Changes to a nanobody against an archaeal RmlD-like protein

The binder covered a mostly helical surface of an archaeal RmlD-like substrate binding domain-containing protein, where hydrophobic and aromatic side chains lay among charged ones and beside a short loop. All structures and effects on binding described here were inferred by computation, and none was observed in an experiment.

Target sequence, possibly a single domain of the protein: MEPLLQIEKIDVYSPNGNGPINYWVQEIIEGRMPELDKEIHYWVHVRDVERAVETLQTNNIAGVFSLSGRRAWNQQMVLDEITRLWLRFQNAVHGTHTAESLSDIPSPAAFQVEEEHIRPNLAPLHEALVNCGTDGWRPLIAMRVGLMECIAAELENTSK

Starting nanobody (VHH), the first working design: EVQLLESGGGLVQPGGSLRLSCAASGRGFGFAAMAWFRQAPGKERELVSEITFRGRIKYADSVKGRFTISRDNSKNTLYLQMNSLKPEDTAVYYCNARRLIGLRFEDYWGQGTLVTVSS

Modelled complex:
Amino acid sequence: MEPLLQIEKIDVYSPNGNGPINYWVQEIIEGRMPELDKEIHYWVHVRDVERAVETLQTNNIAGVFSLSGRRAWNQQMVLDEITRLWLRFQNAVHGTHTAESLSDIPSPAAFQVEEEHIRPNLAPLHEALVNCGTDGWRPLIAMRVGLMECIAAELENTSK
Amino acid sequence: EVQLLESGGGLVQPGGSLRLSCAASGRGFGFAAMAWFRQAPGKERELVSEITFRGRIKYADSVKGRFTISRDNSKNTLYLQMNSLKPEDTAVYYCNARRLIGLRFEDYWGQGTLVTVSS
């Protein structure tokens, strides 16, 4: 039996996952800097992926699609944001900030990665989602929000 | 303005025990990774043991089973219990704290305490 819908999921991260972002969060919280790499990724939050897949399935869409985030990220950009969020958490513990103070951090502006990289072809996915009656492929969860969730998940995990 | 002060070093016979302490002053130690390093004459400083803010512990292979690291955050104090001491454990032992300052980790060091194991 051949599948009617095939989706190549690229650079998906999850707060409760075991991927590179989860490892980087763990290292920074433990007081270590992760080993540096030069990889370029198009990170996308798992909930955005799940929403898109559900839409395609509900509408009986067939075909082969690549699914990733729309923005290029290098490791340093992600590490800087994790570190900034972690520092703000530490300061909030020592200050009078509420739990909501961690959410007041502005989302970073998108910037262009200067390194050579190959963008995933997201046009077929976008068109398929438009044909389903949506605004196309539009990830809704900002990296900062997703990283705050990863930090929270790591802090709840007191074993391992 | 972080200060680390080691104590508990001294002269001991092989097979003996010592307990090192490191008193930390200044703010923000609850989230620091803390460690003991040692430096024998003519050798590079080496990690002996590390304990993170969440209590994850590492030991150098040469001290596993003989040394125990612990920390008491209510007293801002790091400990190293050293048992079954050998002459090769002779070194100056340094307390280390690694804190996040801005977007970079920075190391803070104590002055060291001498441990001599001599038969």

Residues are numbered sequentially along each chain, without an antibody numbering scheme. The nanobody's CDR1 loop lay against the target helix carrying Trp86 and His94, CDR2 gathered around target Glu30, and CDR3 reached from target Gly31 across to Thr83. Each variant was built on the working design and compared with it.

1. F53M replaced a CDR2 phenylalanine that rested against target Ile29 and Trp86. The modelled interaction got weaker, and the change was dropped. The variant could not be placed reliably on the target, so its contacts were unknown. Methionine is also hydrophobic, but a flexible chain may have filled this spot less well than a flat, rigid ring.

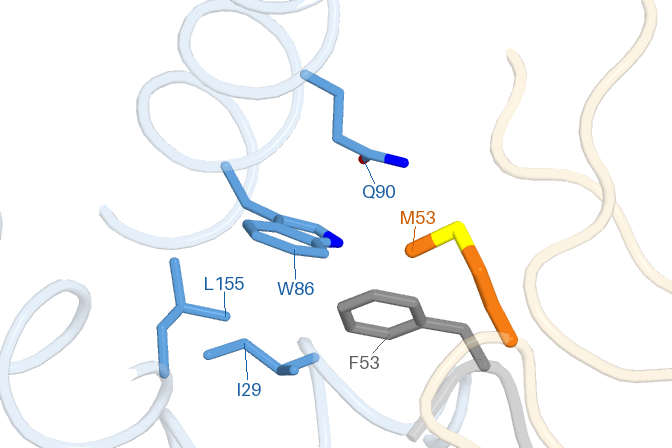
F53M near target Ile29, Trp86 and Leu155, with the old side chain in gray, the new one in orange and the target's residues in blue. Throughout, dashed lines are the polar contacts of just the one model drawn; the discussion ignores those that don't recur across predictions.

2. L103A shortened a CDR3 leucine that lay against target Thr83 and Arg84. The predicted loss was large, and leucine stayed. No dependable bound arrangement emerged. Alanine's lone methyl group probably could not reach the nonpolar parts of those side chains.

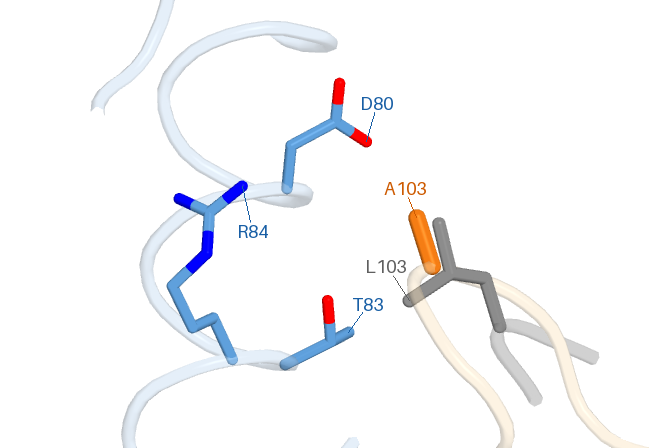
L103A beside target Asp80, Thr83 and Arg84.

3. R98T exchanged the CDR3 arginine that hydrogen-bonded to the backbone of target Gly31. This was expected to hurt binding and was not kept. The variant's position on the target was uncertain. Threonine can donate a hydrogen bond, but it was probably too short to make this one.

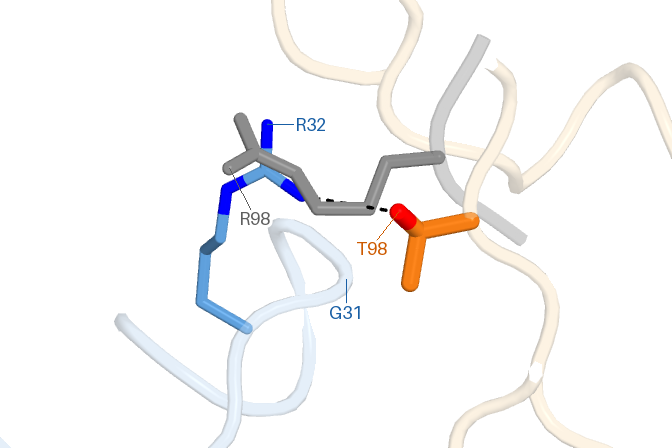
R98T with target Gly31 and Arg32.

4. F31Q+T52N altered two loops. Phe31 in CDR1 had spread over target Trp86, Phe89, Gln90, Val93 and His94, while Thr52 in CDR2 had touched and hydrogen-bonded to target Glu30. By the model, the variant was far less likely to bind, and it was set aside without a credible bound structure. Putting a polar amide on a largely hydrophobic patch was a plausible cause, though the two effects could not be separated.

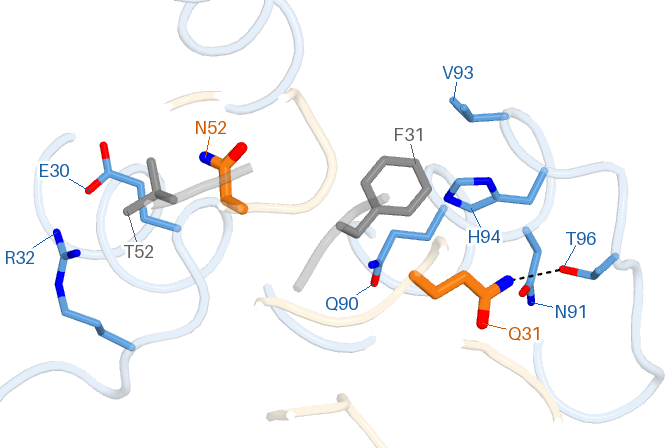
F31Q+T52N among target Glu30, Gln90, Val93 and His94.

5. R56H+F105P changed Arg56 in CDR2, which formed a salt bridge with target Glu30, and Phe105 in CDR3, which nestled against target Ile28, Gly31, Arg32 and Met33. A large predicted loss ruled the pair out, and the model settled on no clear placement. Histidine is shorter than arginine and usually uncharged, while proline lacks an aromatic face and restricts the backbone. Either could have contributed.

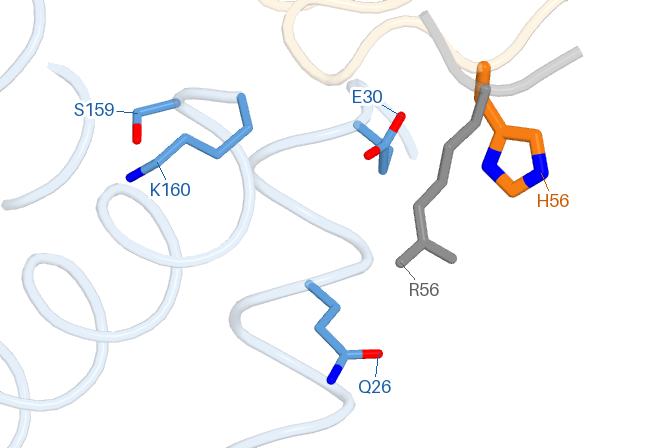
R56H near target Gln26, Glu30 and Lys160.

6. R56I+F105L put branched hydrophobic residues in place of the same arginine at target Glu30 and the same phenylalanine on target Ile28 and the loop from Gly31 to Met33. The modelled interaction became much weaker, so both original residues remained. Again the contacts could not be read. Leucine may have been a poor substitute for the ring, but isoleucine at 56 might also have been responsible.

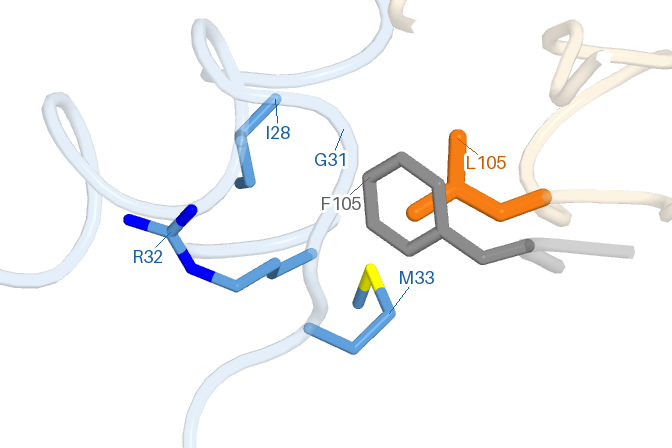
F105L against target Ile28, Gly31, Arg32 and Met33.

7. R56L changed only the arginine paired with target Glu30. Predicted binding was essentially unchanged, and the working design kept Arg56. Leucine leaned on Glu30 without a charge pair, and binder Lys58 came close to the similarly charged target Arg32. The salt bridge thus appeared dispensable. That cast suspicion on the loss of Phe105 in the two preceding variants, although neither had used leucine at 56.

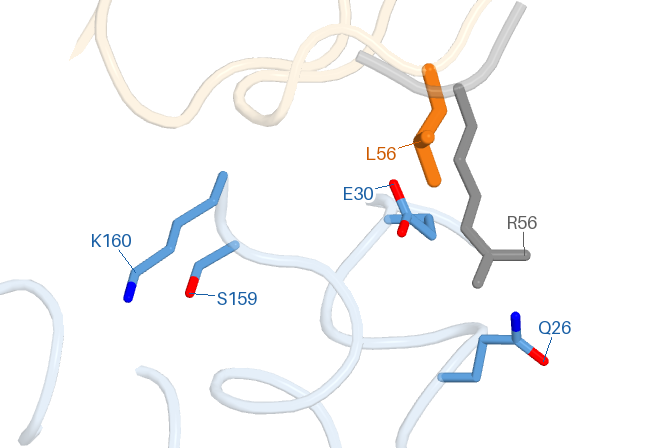
R56L near target Gln26, Glu30 and Ser159.

8. R54L replaced a CDR2 arginine that lay along target Glu30, formed salt bridges with Glu30 and Glu154, and hydrogen-bonded to the backbone of Asn157. The result was a predicted gain, and this variant became the working design. Leu54 fitted against target Ile29, Glu30 and Thr158, and binder Arg27 gained contact with target Thr96. Exposed salt bridges often contribute little because water competes for the charges, so a compact nonpolar side chain that fitted this spot may have been worth more.

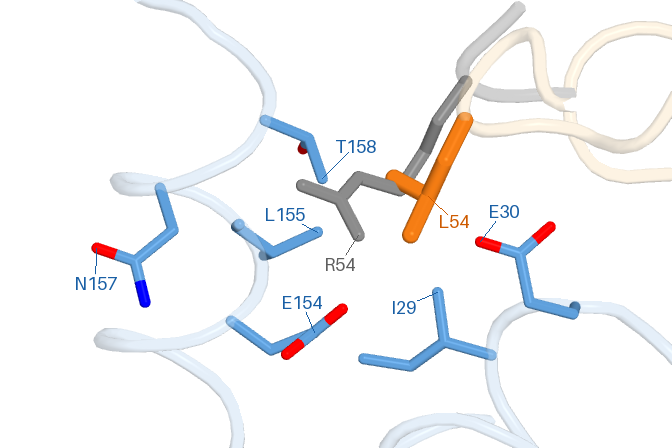
R54L among target Ile29, Glu30, Glu154, Asn157 and Thr158.

9. L54F enlarged the new leucine, which sat against target Ile29, Glu30 and Thr158. The variant was less likely to bind, by the model, and Leu54 was retained. The ring kept Ile29 and Thr158 and reached target Trp86 and Leu155, but left Glu30. Binder Arg98 gained packing against target Gly31, whereas binder Thr52 lost its hydrogen bond to Glu30 and binder Phe53 lost touch with Trp86. The bulkier residue seemed to have made room at its neighbours' expense.

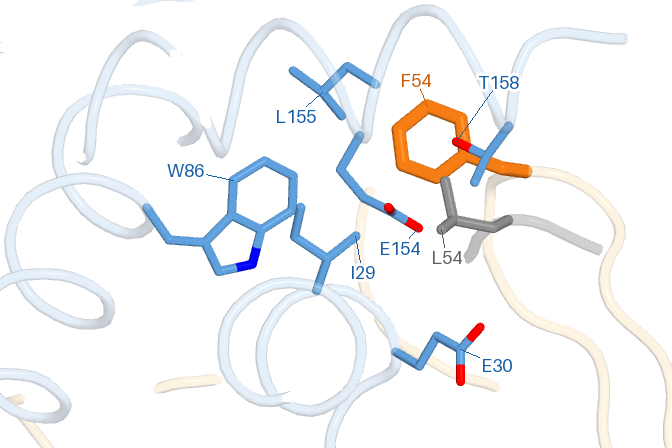
L54F among target Ile29, Glu30, Trp86, Leu155 and Thr158.

10. R56N returned to Arg56, which in the working design lay against target Glu30 and formed salt bridges with both Glu30 and Glu154. The change was expected to help and was carried forward. Asn56 hydrogen-bonded to Glu30, and the backbone of binder Leu54 now did so too. Contacts between binder Arg27 and target Thr96, and between binder Leu103 and target Ile105, disappeared. A short polar side chain may have let CDR2 settle around the glutamate while supplying a hydrogen bond that leucine could not, although leucine had been tried with Arg54 still present.

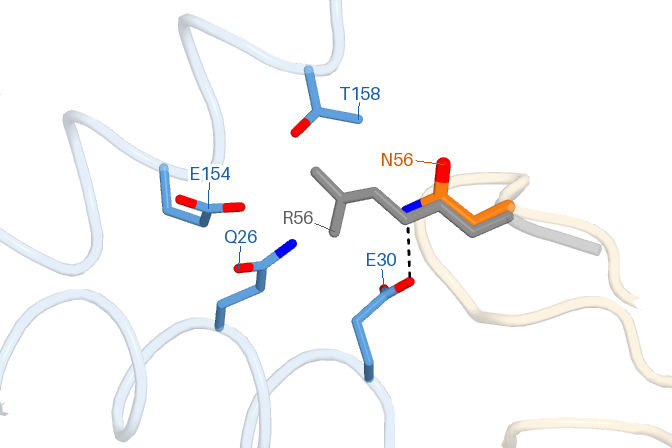
R56N near target Glu30, Glu154 and Thr158.

11. L100K put a lysine in place of the CDR3 leucine that packed against target Thr83 and Leu87. Binding was predicted to suffer badly, and the variant was discarded. It had no trustworthy position on the target. Burying a charged amine against this nonpolar stretch of helix would probably have been costly.

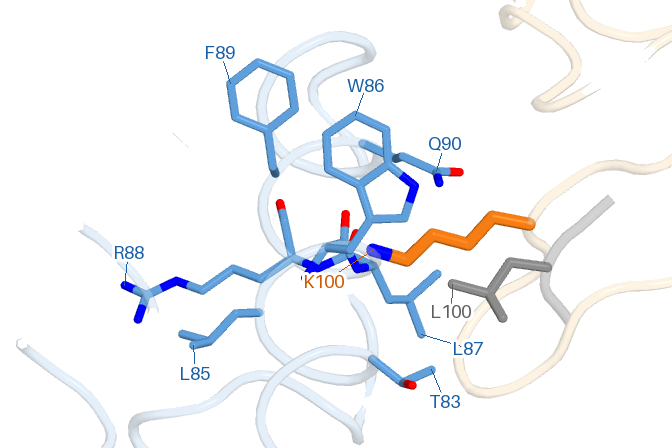
L100K, laid onto the earlier design's pose, near target Thr83, Trp86 and Leu87.

12. L100N tried a neutral amide for the same leucine on target Thr83 and Leu87. This too brought a large predicted loss, and Leu100 stayed. The bound arrangement was again unresolved. Since charged and uncharged polar residues both fared poorly, the missing hydrophobic packing was a likelier explanation than charge alone.

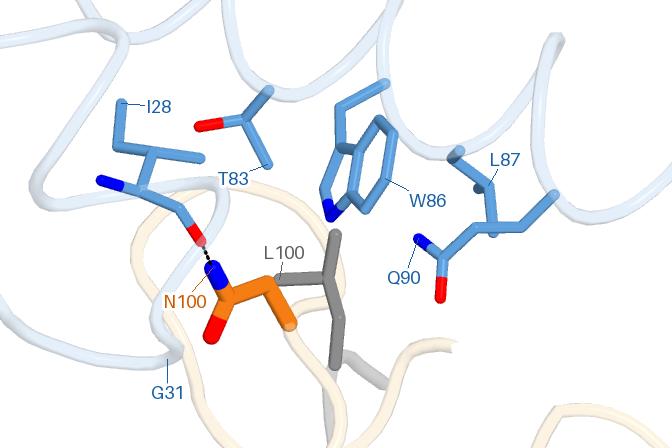
L100N near target Thr83, Trp86, Leu87 and Gln90.

13. G30M+R99M placed methionines at binder Gly30 in CDR1 and Arg99 in CDR3, neither of which had made lasting contact with the target. The modelled interaction got stronger, and both changes entered the working design. Met30 only grazed target Val93, and Met99 still had no consistent partner. These contacts did not explain the gain. Loop shape or the removal of a positive charge might have mattered, but neither change could be credited alone.

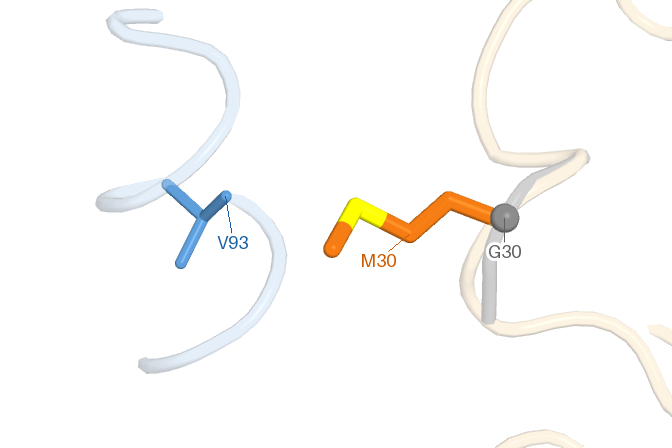
G30M beside target Val93.

14. R27S shortened a CDR1 arginine that brushed target His94 and Thr96. The model saw no real difference, so Arg27 was left in place. Serine kept only a faint contact with His94. This position at the rim apparently contributed little with either side chain.

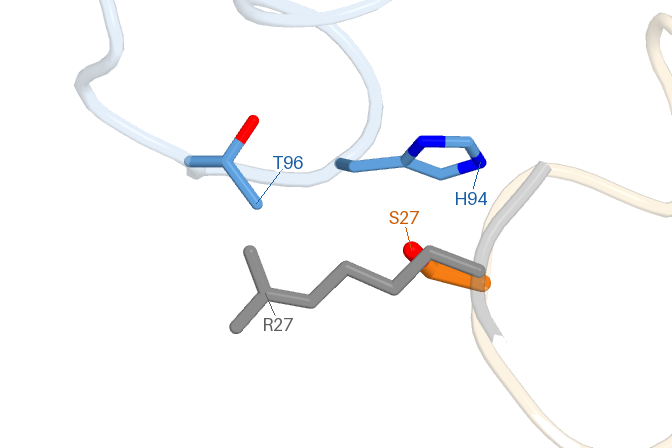
R27S near target His94 and Thr96.

15. R98Y put an aromatic residue in place of the arginine that hydrogen-bonded to the backbone of target Gly31. It was expected to hurt binding severely and was rejected, with no convincing complex to inspect. Like threonine, tyrosine offered a hydroxyl group, but it probably could not reproduce the way arginine's long, flexible chain presented a donor to that backbone.

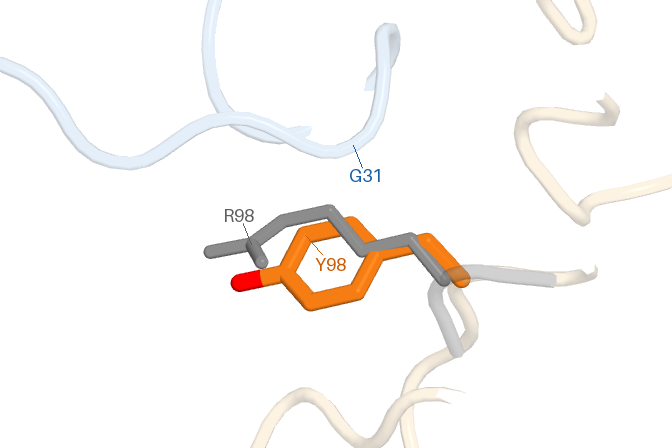
R98Y beside target Gly31.

16. G28I added a branched side chain to a CDR1 glycine that only just reached target His94. The predicted effect was neutral, and the change was not adopted. Ile28 found no stable contact with the target, suggesting that the extra hydrophobic bulk had nothing to rest on.

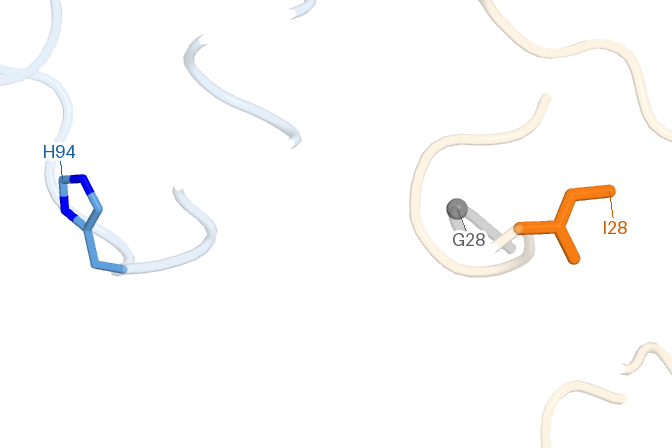
G28I near target His94.

The best design overall came from variant 13 and carried G30M+R54L+R56N+R99M. By the model it was far more likely to bind than the starting nanobody, although confidence in its interface was only moderate.

Final sequence: EVQLLESGGGLVQPGGSLRLSCAASGRGFMFAAMAWFRQAPGKERELVSEITFLGNIKYADSVKGRFTISRDNSKNTLYLQMNSLKPEDTAVYYCNARMLIGLRFEDYWGQGTLVTVSS

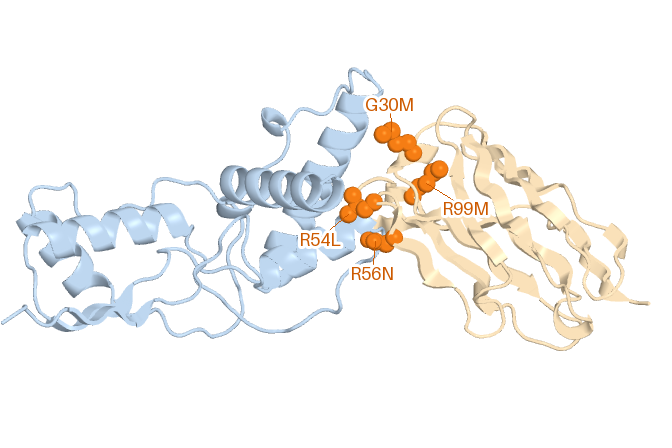
The whole final complex, with the target in pale blue, the binder in pale orange and the side chains that differ from the start as orange spheres.

Taken together, the predictions favored hydrophobic packing over much of this surface. Binder Phe53 suited target Ile29, Trp86 and Leu155, while binder Leu100 and Leu103 covered the helix around target Thr83, Arg84 and Leu87. Binder Phe31, on the patch from target Trp86 to His94, and Phe105, on target Ile28 and the neighbouring loop, also looked worth keeping, though each had been replaced only alongside another change.

Around target Glu30, the predictions favored neutral hydrogen bonds from binder Thr52, Asn56 and the backbone of Leu54 over the starting arginine salt bridges, with leucine's moderate bulk at 54 fitting against target Ile29 and Thr158. Arginine remained the preference at binder position 98, where it reached the backbone of target Gly31. The methionines at binder 30 and 99 were favored as a pair for unclear reasons, and the changes tried at 27 and 28 mattered little. The changes to avoid, by the model, were polar residues at binder position 100, shortening Leu103, trading the ring at 53 for methionine, crowding 54 with a ring, and replacing Arg98 with threonine or tyrosine.